Sequence edits in a minibinder designed against a Corynebacterium sanguinis phosphopantetheinyl transferase

The target was a 4'-phosphopantetheinyl transferase superfamily protein from Corynebacterium sanguinis.

Target sequence: MFSPPSGHHGAQLGVLVGCDVVFVPEVARAHARFGSNYLRRVFHMDGADDEAAVTPESLAGRFAAIEAVGKLLDARSYDLSFRDIVVRPSATGRPEVHLSAGAEERFRSLGAQSLDVSISHDGHFAFAVAVAAVRWDQSSSAGAVQGGGV

Starting binder sequence: DDDEEAREKFREILDEILEKAETYPDDRLFISLAFKLLDLEDLMDGGVSEQVEELLEALFEFFEDGDFGFDDLLDKAREVRDQ

In silico complex, binder last:
């Protein structure tokens, strides 16, 4: 359990973290078995261009990032699902995270100010970490809950 | 018996997923189920359970059809468990 630093009134700063590790062959097999509908349902990839640009490693990295963000938001406790978190590459190649209105509301309720994700893979595994900067004010009594979820 | 061991693993997978679904309804549980069933299928030599096939077909519908959702798949998983 993580609490904001103790002290006087006023804004306190903190960090929320989520991370996940994904076995790349599992994602590859799911894609092979369930086809483009899997890509659409889990990754929000609706066009052929999207599908043509993906590799098993990149899909596993996106999945790990979605899971990491979900853990950071404690998505299970707040009725959020894969549809609420979208991870796409940016023009610079860095992952960008897009949240639904419900997920944004949850993000804001945590006092979160910014969200960033980093993805790496090596061998058969992809790893992602999600980090959010948070600020608590006097009107909020709760400290952030660290590392909830699986 | 090897077939008994495979059935026991299948029941453990299914019980875990169904228990979690009752606590935290979340589409991600069925992604996990898909991974676990595919791993189990790879290990089954000619002893492939019709229950495993039935769930994999339901997962296919879940991914293919927008009208077949979480509750439908959950009901199917319960039905298969009770067989």
């Amino acid at each position: 359990m993580f609490s904001p630093p103790s002290g006087h009134h006023g804004a306190q700063l903190g960090v929320l973290v989520g991370c996940d590790v994904v076995f790349v062959p599992e994602v590859a097999r799911a894609h092979a078995r369930f086809g483009s509908n899997y890509l659409r349902r889990v990754f929000h990839m609706d066009g052929a261009d999207d599908e043509a640009a993906v590799t098993p490693e990149s899909l596993a990295g996106r999945f790990a990032a979605i899971e990491a963000v979900g853990k950071l938001l404690d998505a299970r406790s707040y009725d959020l699902s894969f549809r609420d978190i979208v991870v796409r590459p940016s023009a610079t190649g860095r992952p960008e995270v897009h949240l639904s209105a419900g997920a944004e509301e949850r993000f804001r309720s945590l006092g979160a100010q910014s969200l960033d994700v980093s993805i790496s893979h090596d061998g058969h595994f992809a790893f992602a970490v999600a980090v959010a900067a948070v600020r608590w004010d006097q009107s909020s009594s709760a400290g952030a809950v660290q590392g909830g979820g699986v | 018996d090897d077939d008994e061991e495979a059935r026991e693993k299948f029941r453990e997978i299914l019980d875990e997923i169904l228990e979690k679904a009752e606590t935290y309804p979340d589409d991600r549980l069925f992604i996990s189920l898909a991974f676990k069933l595919l791993d189990l299928e790879d290990l089954m030599d000619g002893g492939v359970s019709e229950q495993v096939e039935e769930l994999l077909e339901a997962l296919f519908e879940f991914f293919e059809d927008g009208d077949f959702g979480f509750d439908d798949l959950l009901d199917k998983a319960r039905e298969v468990r009770d067989q």

All structures and binding outcomes described here were computed, and none was measured.

For Arg28Ser, in the binder's second helix, the model expected binding to fall. Neither this design nor the starting sequence, which served as the first baseline, could be placed reliably on the target. The edit removed a long, positively charged side chain, but no particular contact could be tied to the decline. Arg28 was retained.

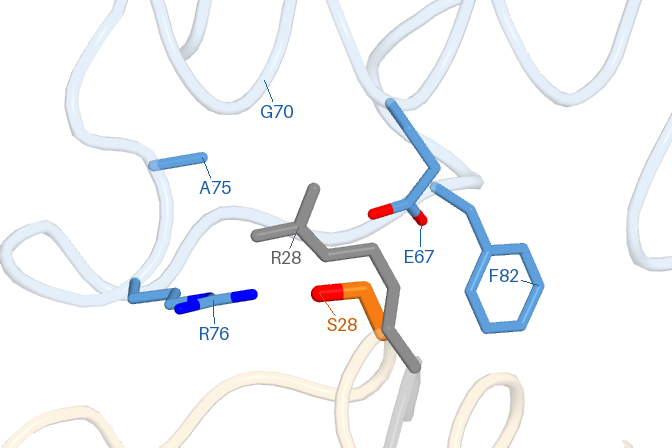
Arg28Ser near target Glu67, Arg76 and Phe82, with the old side chain in gray, the new one in orange and target residues in blue. Each close-up shows one of several predicted models, with close polar atoms joined by dashes; a bond that most other predictions lack is treated as absent in the text.

Asp65Gly, in a binder loop, was predicted to be roughly neutral. Gly65 only grazed target Arg41, and the baseline offered no dependable pose for comparison. Removing the acidic side chain brought no evident advantage, and the edit was not kept.

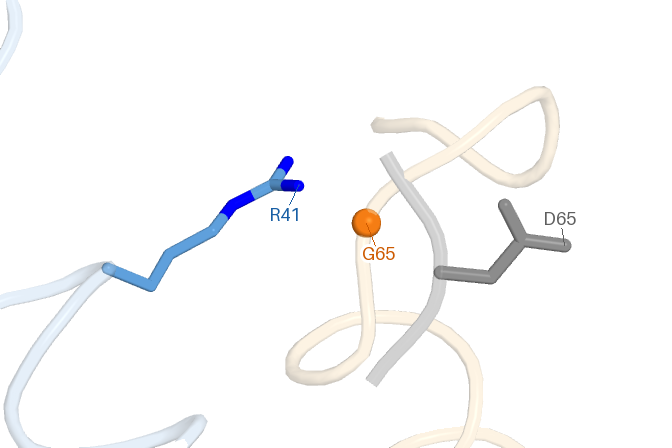
Asp65Gly beside target Arg41.

The predicted effect of Phe62Trp, in the third helix, was strongly favorable. The binder now adopted a defined pose, in which Trp62 lay against target Arg41 and formed a hydrogen bond to it through the backbone. The broad indole ring is well suited to lying along an arginine side chain and may have helped to settle the binder on this site. This design became the baseline.

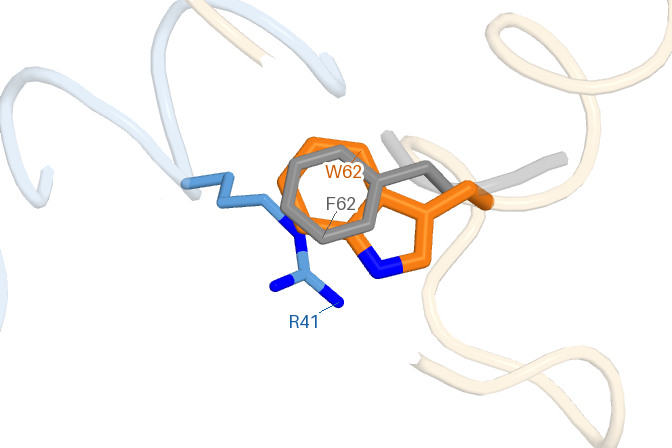
Phe62Trp beside target Arg41.

Changing the first helix by Arg11Lys had essentially no net effect on modelled binding. Neither residue made a lasting contact with the target, and the exchange preserved the positive charge. A salt bridge appeared elsewhere, between binder Asp65 and target Arg83, without a clear benefit. The baseline was unchanged.

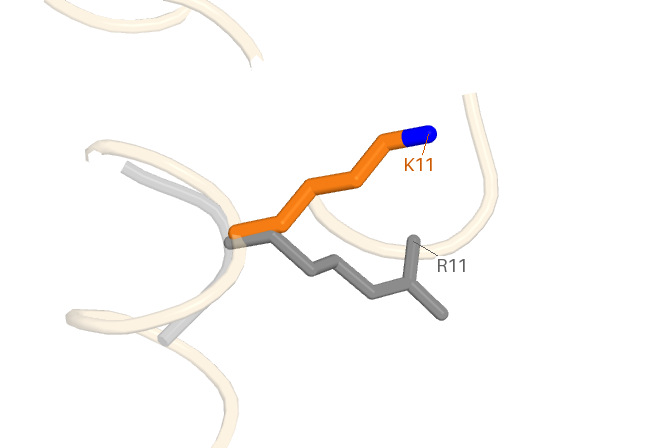
Arg11Lys, with no target residue close enough to be drawn.

Predicted affinity after Phe35Thr, in the second helix, stood far below that of the baseline. Phe35 had rested against target Glu26, Val27, Ala30 and Phe63, whereas Thr35 reached only Glu26. The short, branched side chain probably left much of this recess unfilled, and the edit was discarded.

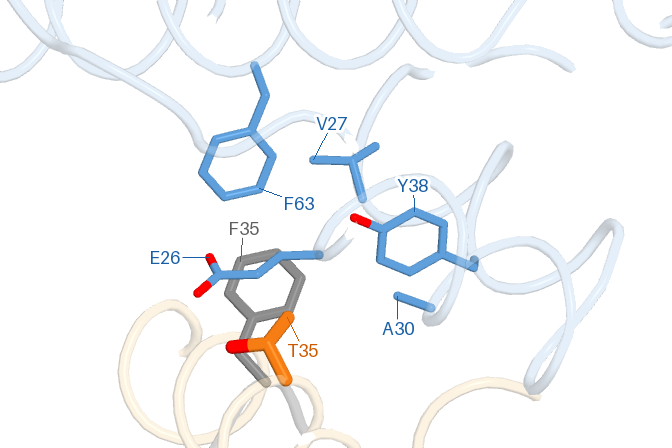
Phe35Thr among target Glu26, Val27, Ala30, Tyr38 and Phe63.

With Phe35Lys/Trp62Glu, the model expected a steep fall in binding. The rings that had occupied the recess by target Phe63 and covered target Arg41 were both replaced by flexible, charged side chains, and no reliable pose remained. Although lysine and glutamate might in principle pair with target Glu26 and Arg41, complementary charge did not appear to make up for the lost packing. The damage could not be apportioned between the edits, and neither was kept.

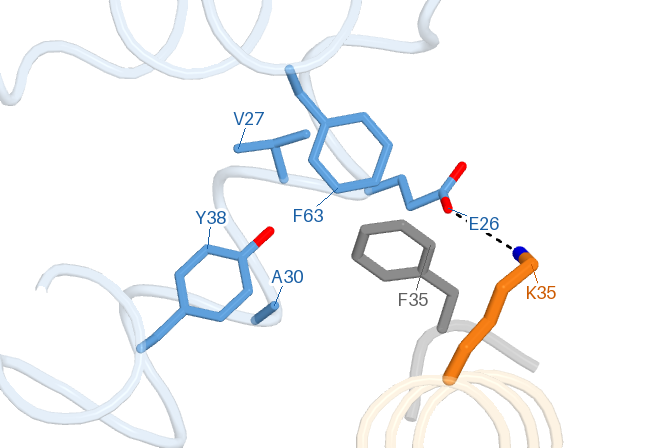
The Phe35Lys edit among target Glu26, Val27, Ala30, Tyr38 and Phe63.

Leu56Phe, in the third helix, was assessed as a loss in predicted binding. Leu56 had touched target Arg33, and the larger Phe56 reached target Phe34 as well. However, binder Glu53 lost its salt bridge to target Arg33, while binder Asp65 gained one to target Arg83. The ring may have disturbed the arrangement around Arg33 enough to outweigh its extra packing. Leu56 was retained.

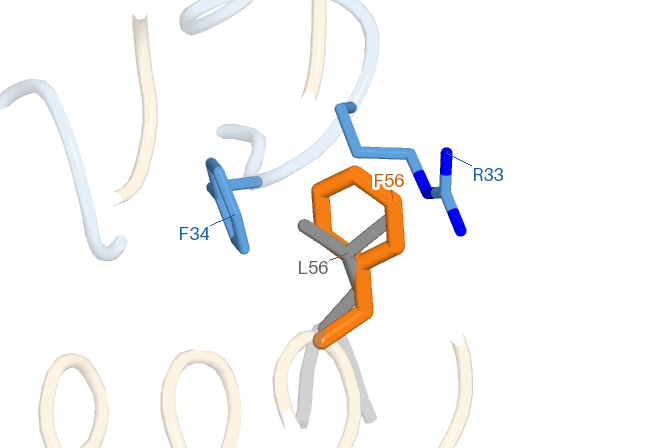
Leu56Phe beside target Arg33 and Phe34.

The effect of Phe35Leu on computed binding was strongly detrimental. Where Phe35 had fitted against target Glu26, Val27, Ala30 and Phe63, the leucine design had no well-defined pose. Because leucine is also hydrophobic, the result suggested that the recess required a particular shape, perhaps a flat ring. The edit was rejected.

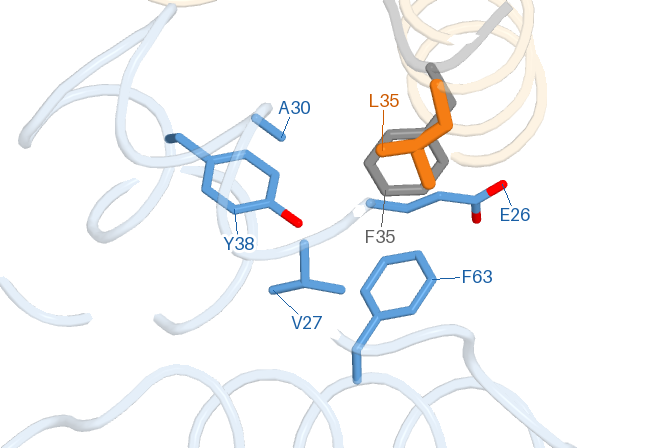
Phe35Leu among target Glu26, Val27, Ala30, Tyr38 and Phe63.

The second helix was next changed by Arg28Leu/Ile31Arg, and a severe impairment of predicted binding followed. Binder Arg28 had formed a salt bridge with target Glu67 and leaned on target Phe82, despite the like charge of target Arg76 nearby. Binder Ile31 had packed against target Phe63 and Phe82. The edited binder could not be positioned with confidence. Either removing the ion pair or placing a charge against two aromatic rings could have been responsible, and both original residues stayed.

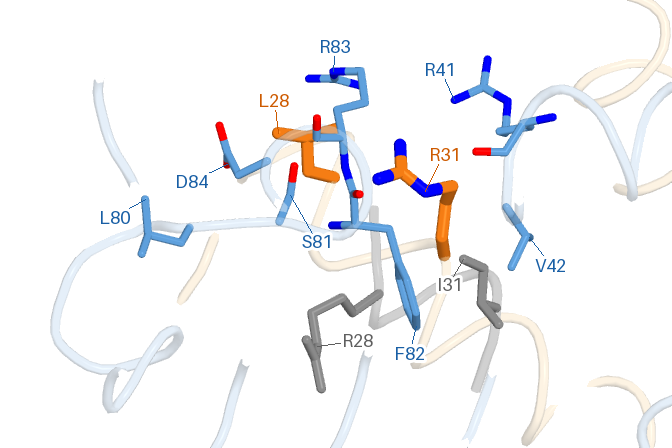
The Arg28Leu/Ile31Arg design overlaid on the earlier pose, near target Arg41, Val42, Leu80, Ser81, Phe82 and Arg83.

After Asp27Asn, also in the second helix, modelled affinity lay far below that of the baseline. Asp27 had formed salt bridges with target Arg41 and Arg83, and with Asn27 no dependable pose was found. Asparagine has nearly the same shape but no charge, so attraction to the two arginines was probably important in this baseline. Asp27 was retained.

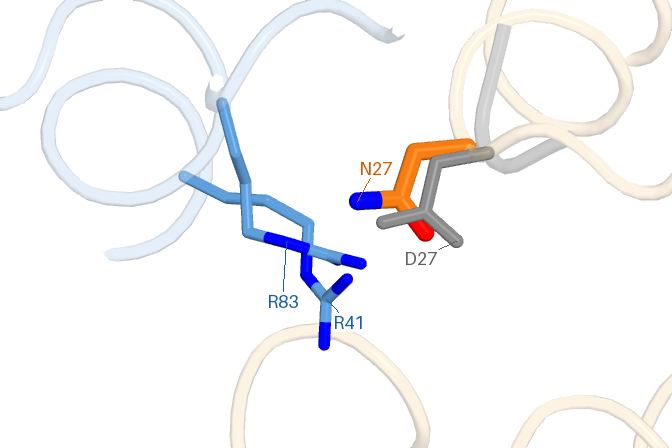
The Asp27Asn design overlaid on the earlier pose, near target Arg41 and Arg83.

For Phe35His, the model expected binding to rise. His35 still packed against target Glu26 and Phe63, gave up the contacts with target Val27 and Ala30, and added hydrogen bonds to target Glu26 and Tyr38. The imidazole appeared to supply the flat ring that threonine, leucine and lysine lacked, while also satisfying polar groups that phenylalanine could not. This design became the baseline, carrying His35 and Trp62.

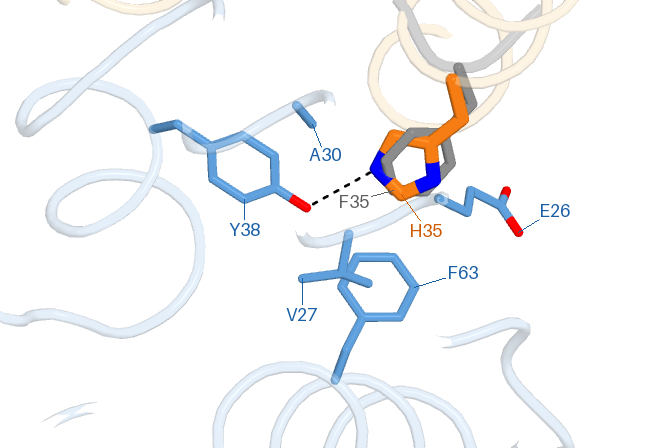
Phe35His among target Glu26, Val27, Ala30, Tyr38 and Phe63.

Pro25Ile/His35Phe was judged a large loss in predicted binding. The reversion at position 35 removed the group that had hydrogen bonded to target Glu26 and Tyr38, and the pose became uncertain. This design differed from the previous baseline, which had a defined pose, only by Pro25Ile, implicating that edit as well. Pro25 had made no persistent target contact, but its rigidity may have shaped the loop leading into the second helix. Neither edit was kept.

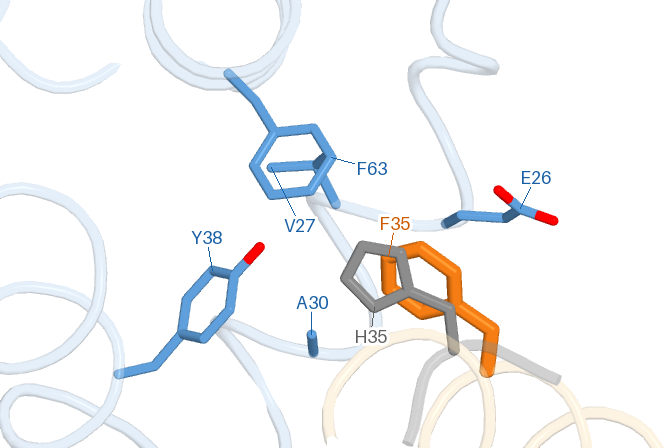
The His35Phe edit among target Glu26, Val27, Ala30, Tyr38 and Phe63.

The effect of Asp26Ser/Ile31Val on predicted binding was favorable. In the binder loop, Asp26 had made no stable contact, whereas Ser26 hydrogen bonded to the backbone of target Tyr78 and Leu80 and packed against Tyr78. In the second helix, Val31 kept the contacts that Ile31 had made with target Val42 and Phe63 in this baseline and added target Phe82. Binder Lys20 and Tyr24 also closed on target Tyr78, and binder Asp27 gained contact with target Ser81 while losing its salt bridge to target Arg41. The small hydroxyl side chain and the shorter hydrophobic one may together have allowed a closer approach to the target loop, although their contributions were not separated. Both were carried into the new baseline.

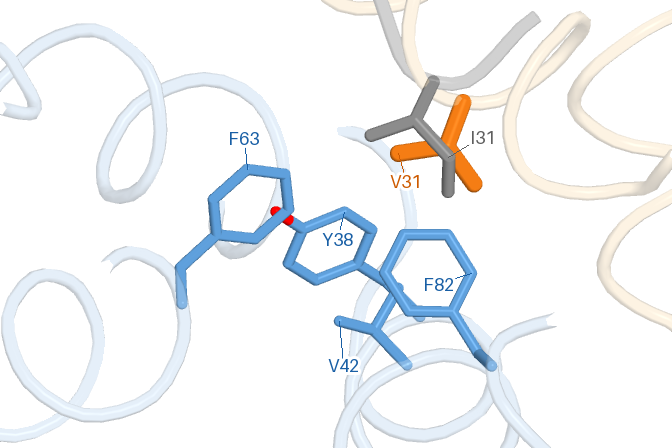
The Ile31Val edit among target Tyr38, Val42, Phe63 and Phe82.

When the binder was changed by Asp27Glu/Trp62Phe, computed binding was impaired. Asp27 had packed against target Ser81 and hydrogen bonded to the backbone of target Phe82. The longer Glu27 instead formed a salt bridge with target Arg41, while Phe62 kept the same kinds of contact with Arg41 as Trp62. Binder Lys20, Tyr24 and Ser26 all lost their packing against target Tyr78. A loosened hold on that loop was a plausible cause, but it could not be assigned to either edit alone. The baseline stood.

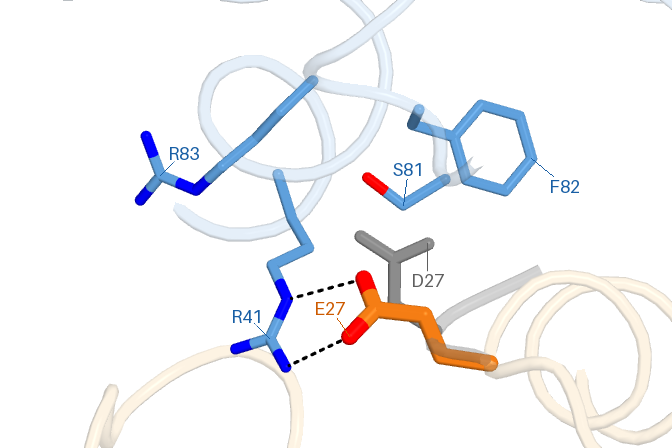
The Asp27Glu edit near target Arg41, Ser81, Phe82 and Arg83.

Predicted affinity after Leu29Arg/Leu56Gln stood far below that of the baseline. In the second helix, Leu29 had packed against target Tyr78, but Arg29 found no steady partner. Binder Leu56 had only brushed target Arg33 and Phe34, and Gln56 made a hydrogen bond to Arg33. Binder Lys20 and Ser26 also ceased to pack on target Tyr78, and binder Arg28 lost its hydrogen bond to the backbone of target Ser77. The new polar contact apparently could not offset the losses around the tyrosine, although neither edit was examined alone. Both were discarded.

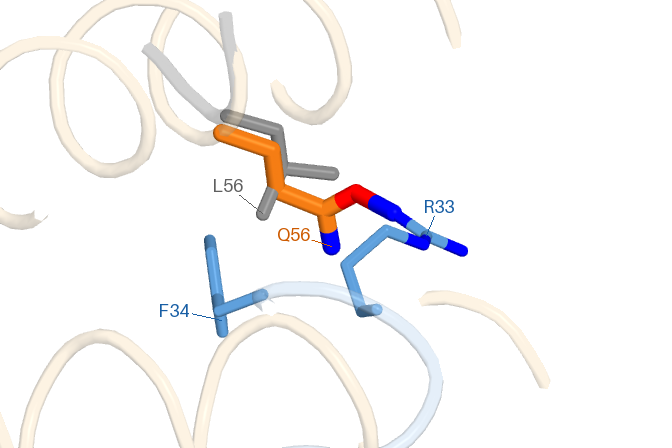
The Leu56Gln edit beside target Arg33 and Phe34.

For Phe63Ser, in the binder's third helix, the model expected weaker binding. The ring had packed against target Phe34, Asn37, Tyr38 and Arg41. Ser63 still touched Asn37 and Arg41, hydrogen bonded to Asn37 and made backbone hydrogen bonds with target Arg40 and Arg41, but it no longer reached the two aromatic residues. Binder Phe30 now contacted those, and binder Asp27 regained its salt bridge to target Arg41, while binder Lys20, Tyr24 and Ser26 lost their packing on target Tyr78. The binder may have shifted to fill the vacated space at the expense of its contacts with the loop. The edit was not kept.

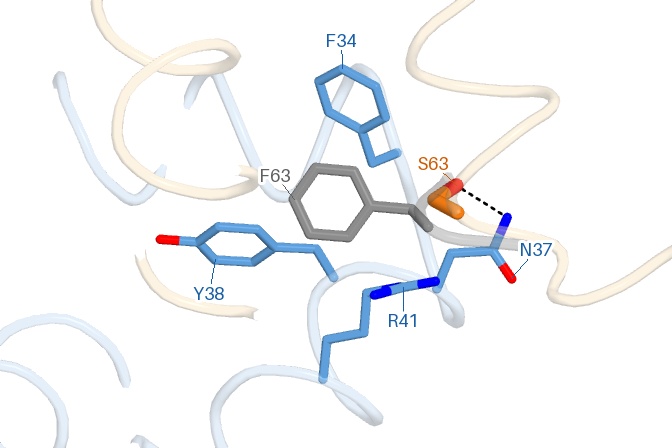
Phe63Ser among target Phe34, Asn37, Tyr38 and Arg41.

Tyr24Trp/Arg28Trp was assessed as a loss in modelled binding. In the binder loop, Tyr24 had lain against target Arg76 and Tyr78, whereas Trp24 touched only Arg76. Binder Arg28 had formed a salt bridge with target Glu67, hydrogen bonded to the backbone of target Ser77 and packed along target Ser77, Tyr78, Leu80, Ser81 and Phe82. Trp28 reached target Gly70, Ala75 and Ile85, but replaced the salt bridge with a hydrogen bond and left Ser77 and Tyr78. Binder Lys20, Ser26 and Leu29 also lost their packing on target Tyr78. The added bulk seemed a poor exchange for the ion pair and the enclosure of the tyrosine, though the edits were not separated. Neither was adopted.

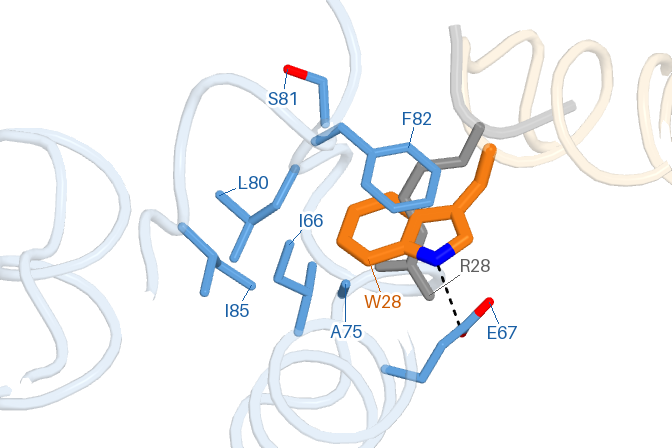
The Arg28Trp edit near target Glu67, Ala75, Leu80, Ser81, Phe82 and Ile85.

The best design overall carried Asp26Ser/Ile31Val/Phe35His/Phe62Trp. It had a confidently modelled interface and was predicted to bind far better than the starting sequence.

Final binder sequence: DDDEEAREKFREILDEILEKAETYPSDRLFVSLAHKLLDLEDLMDGGVSEQVEELLEALFEWFEDGDFGFDDLLDKAREVRDQ

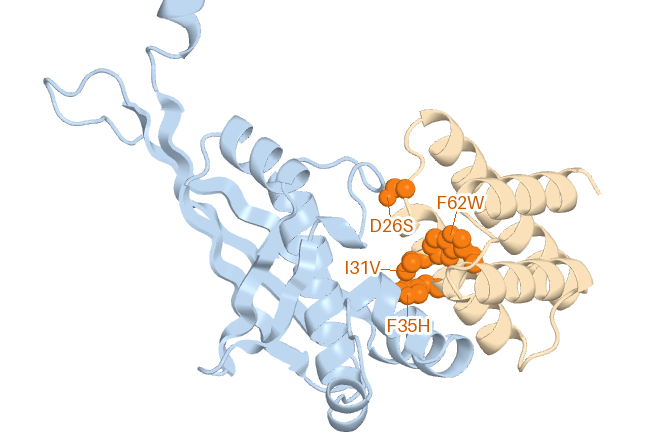
The final complex, with the target in pale blue, the binder in pale orange and side chains that differ from the start shown as orange spheres.

The predictions favored a binder that enclosed the target's Tyr78 loop, using Lys20, Tyr24, Leu29 and Ser32 around the ring and a small hydroxyl side chain at position 26 to meet the backbone. Every design that weakened this packing was predicted to bind less well, even when it gained contacts elsewhere. Nearby, the predictions favored a rigid Pro25, a short acidic Asp27, arginine at position 28 to pair with target Glu67, and a compact hydrophobic residue at position 31 against target Val42, Phe63 and Phe82.

Against the target's helices, the model preferred rings: histidine at position 35 to hydrogen bond with target Glu26 and Tyr38, tryptophan at position 62 over target Arg41, and phenylalanine at position 63 against target Phe34 and Tyr38. In the final model, binder Ala34, Leu38, Leu59 and Phe60 also packed on target Phe34, while binder Asp39, Glu41 and Asp42 supplied negative charge to target Arg29 and Arg33, although none of these positions was varied. The predictions argued against non-aromatic residues at position 35, removal of the charge at position 27 or 28, a larger ring in place of Leu56, and exchanging hydrophobic packing for isolated polar contacts.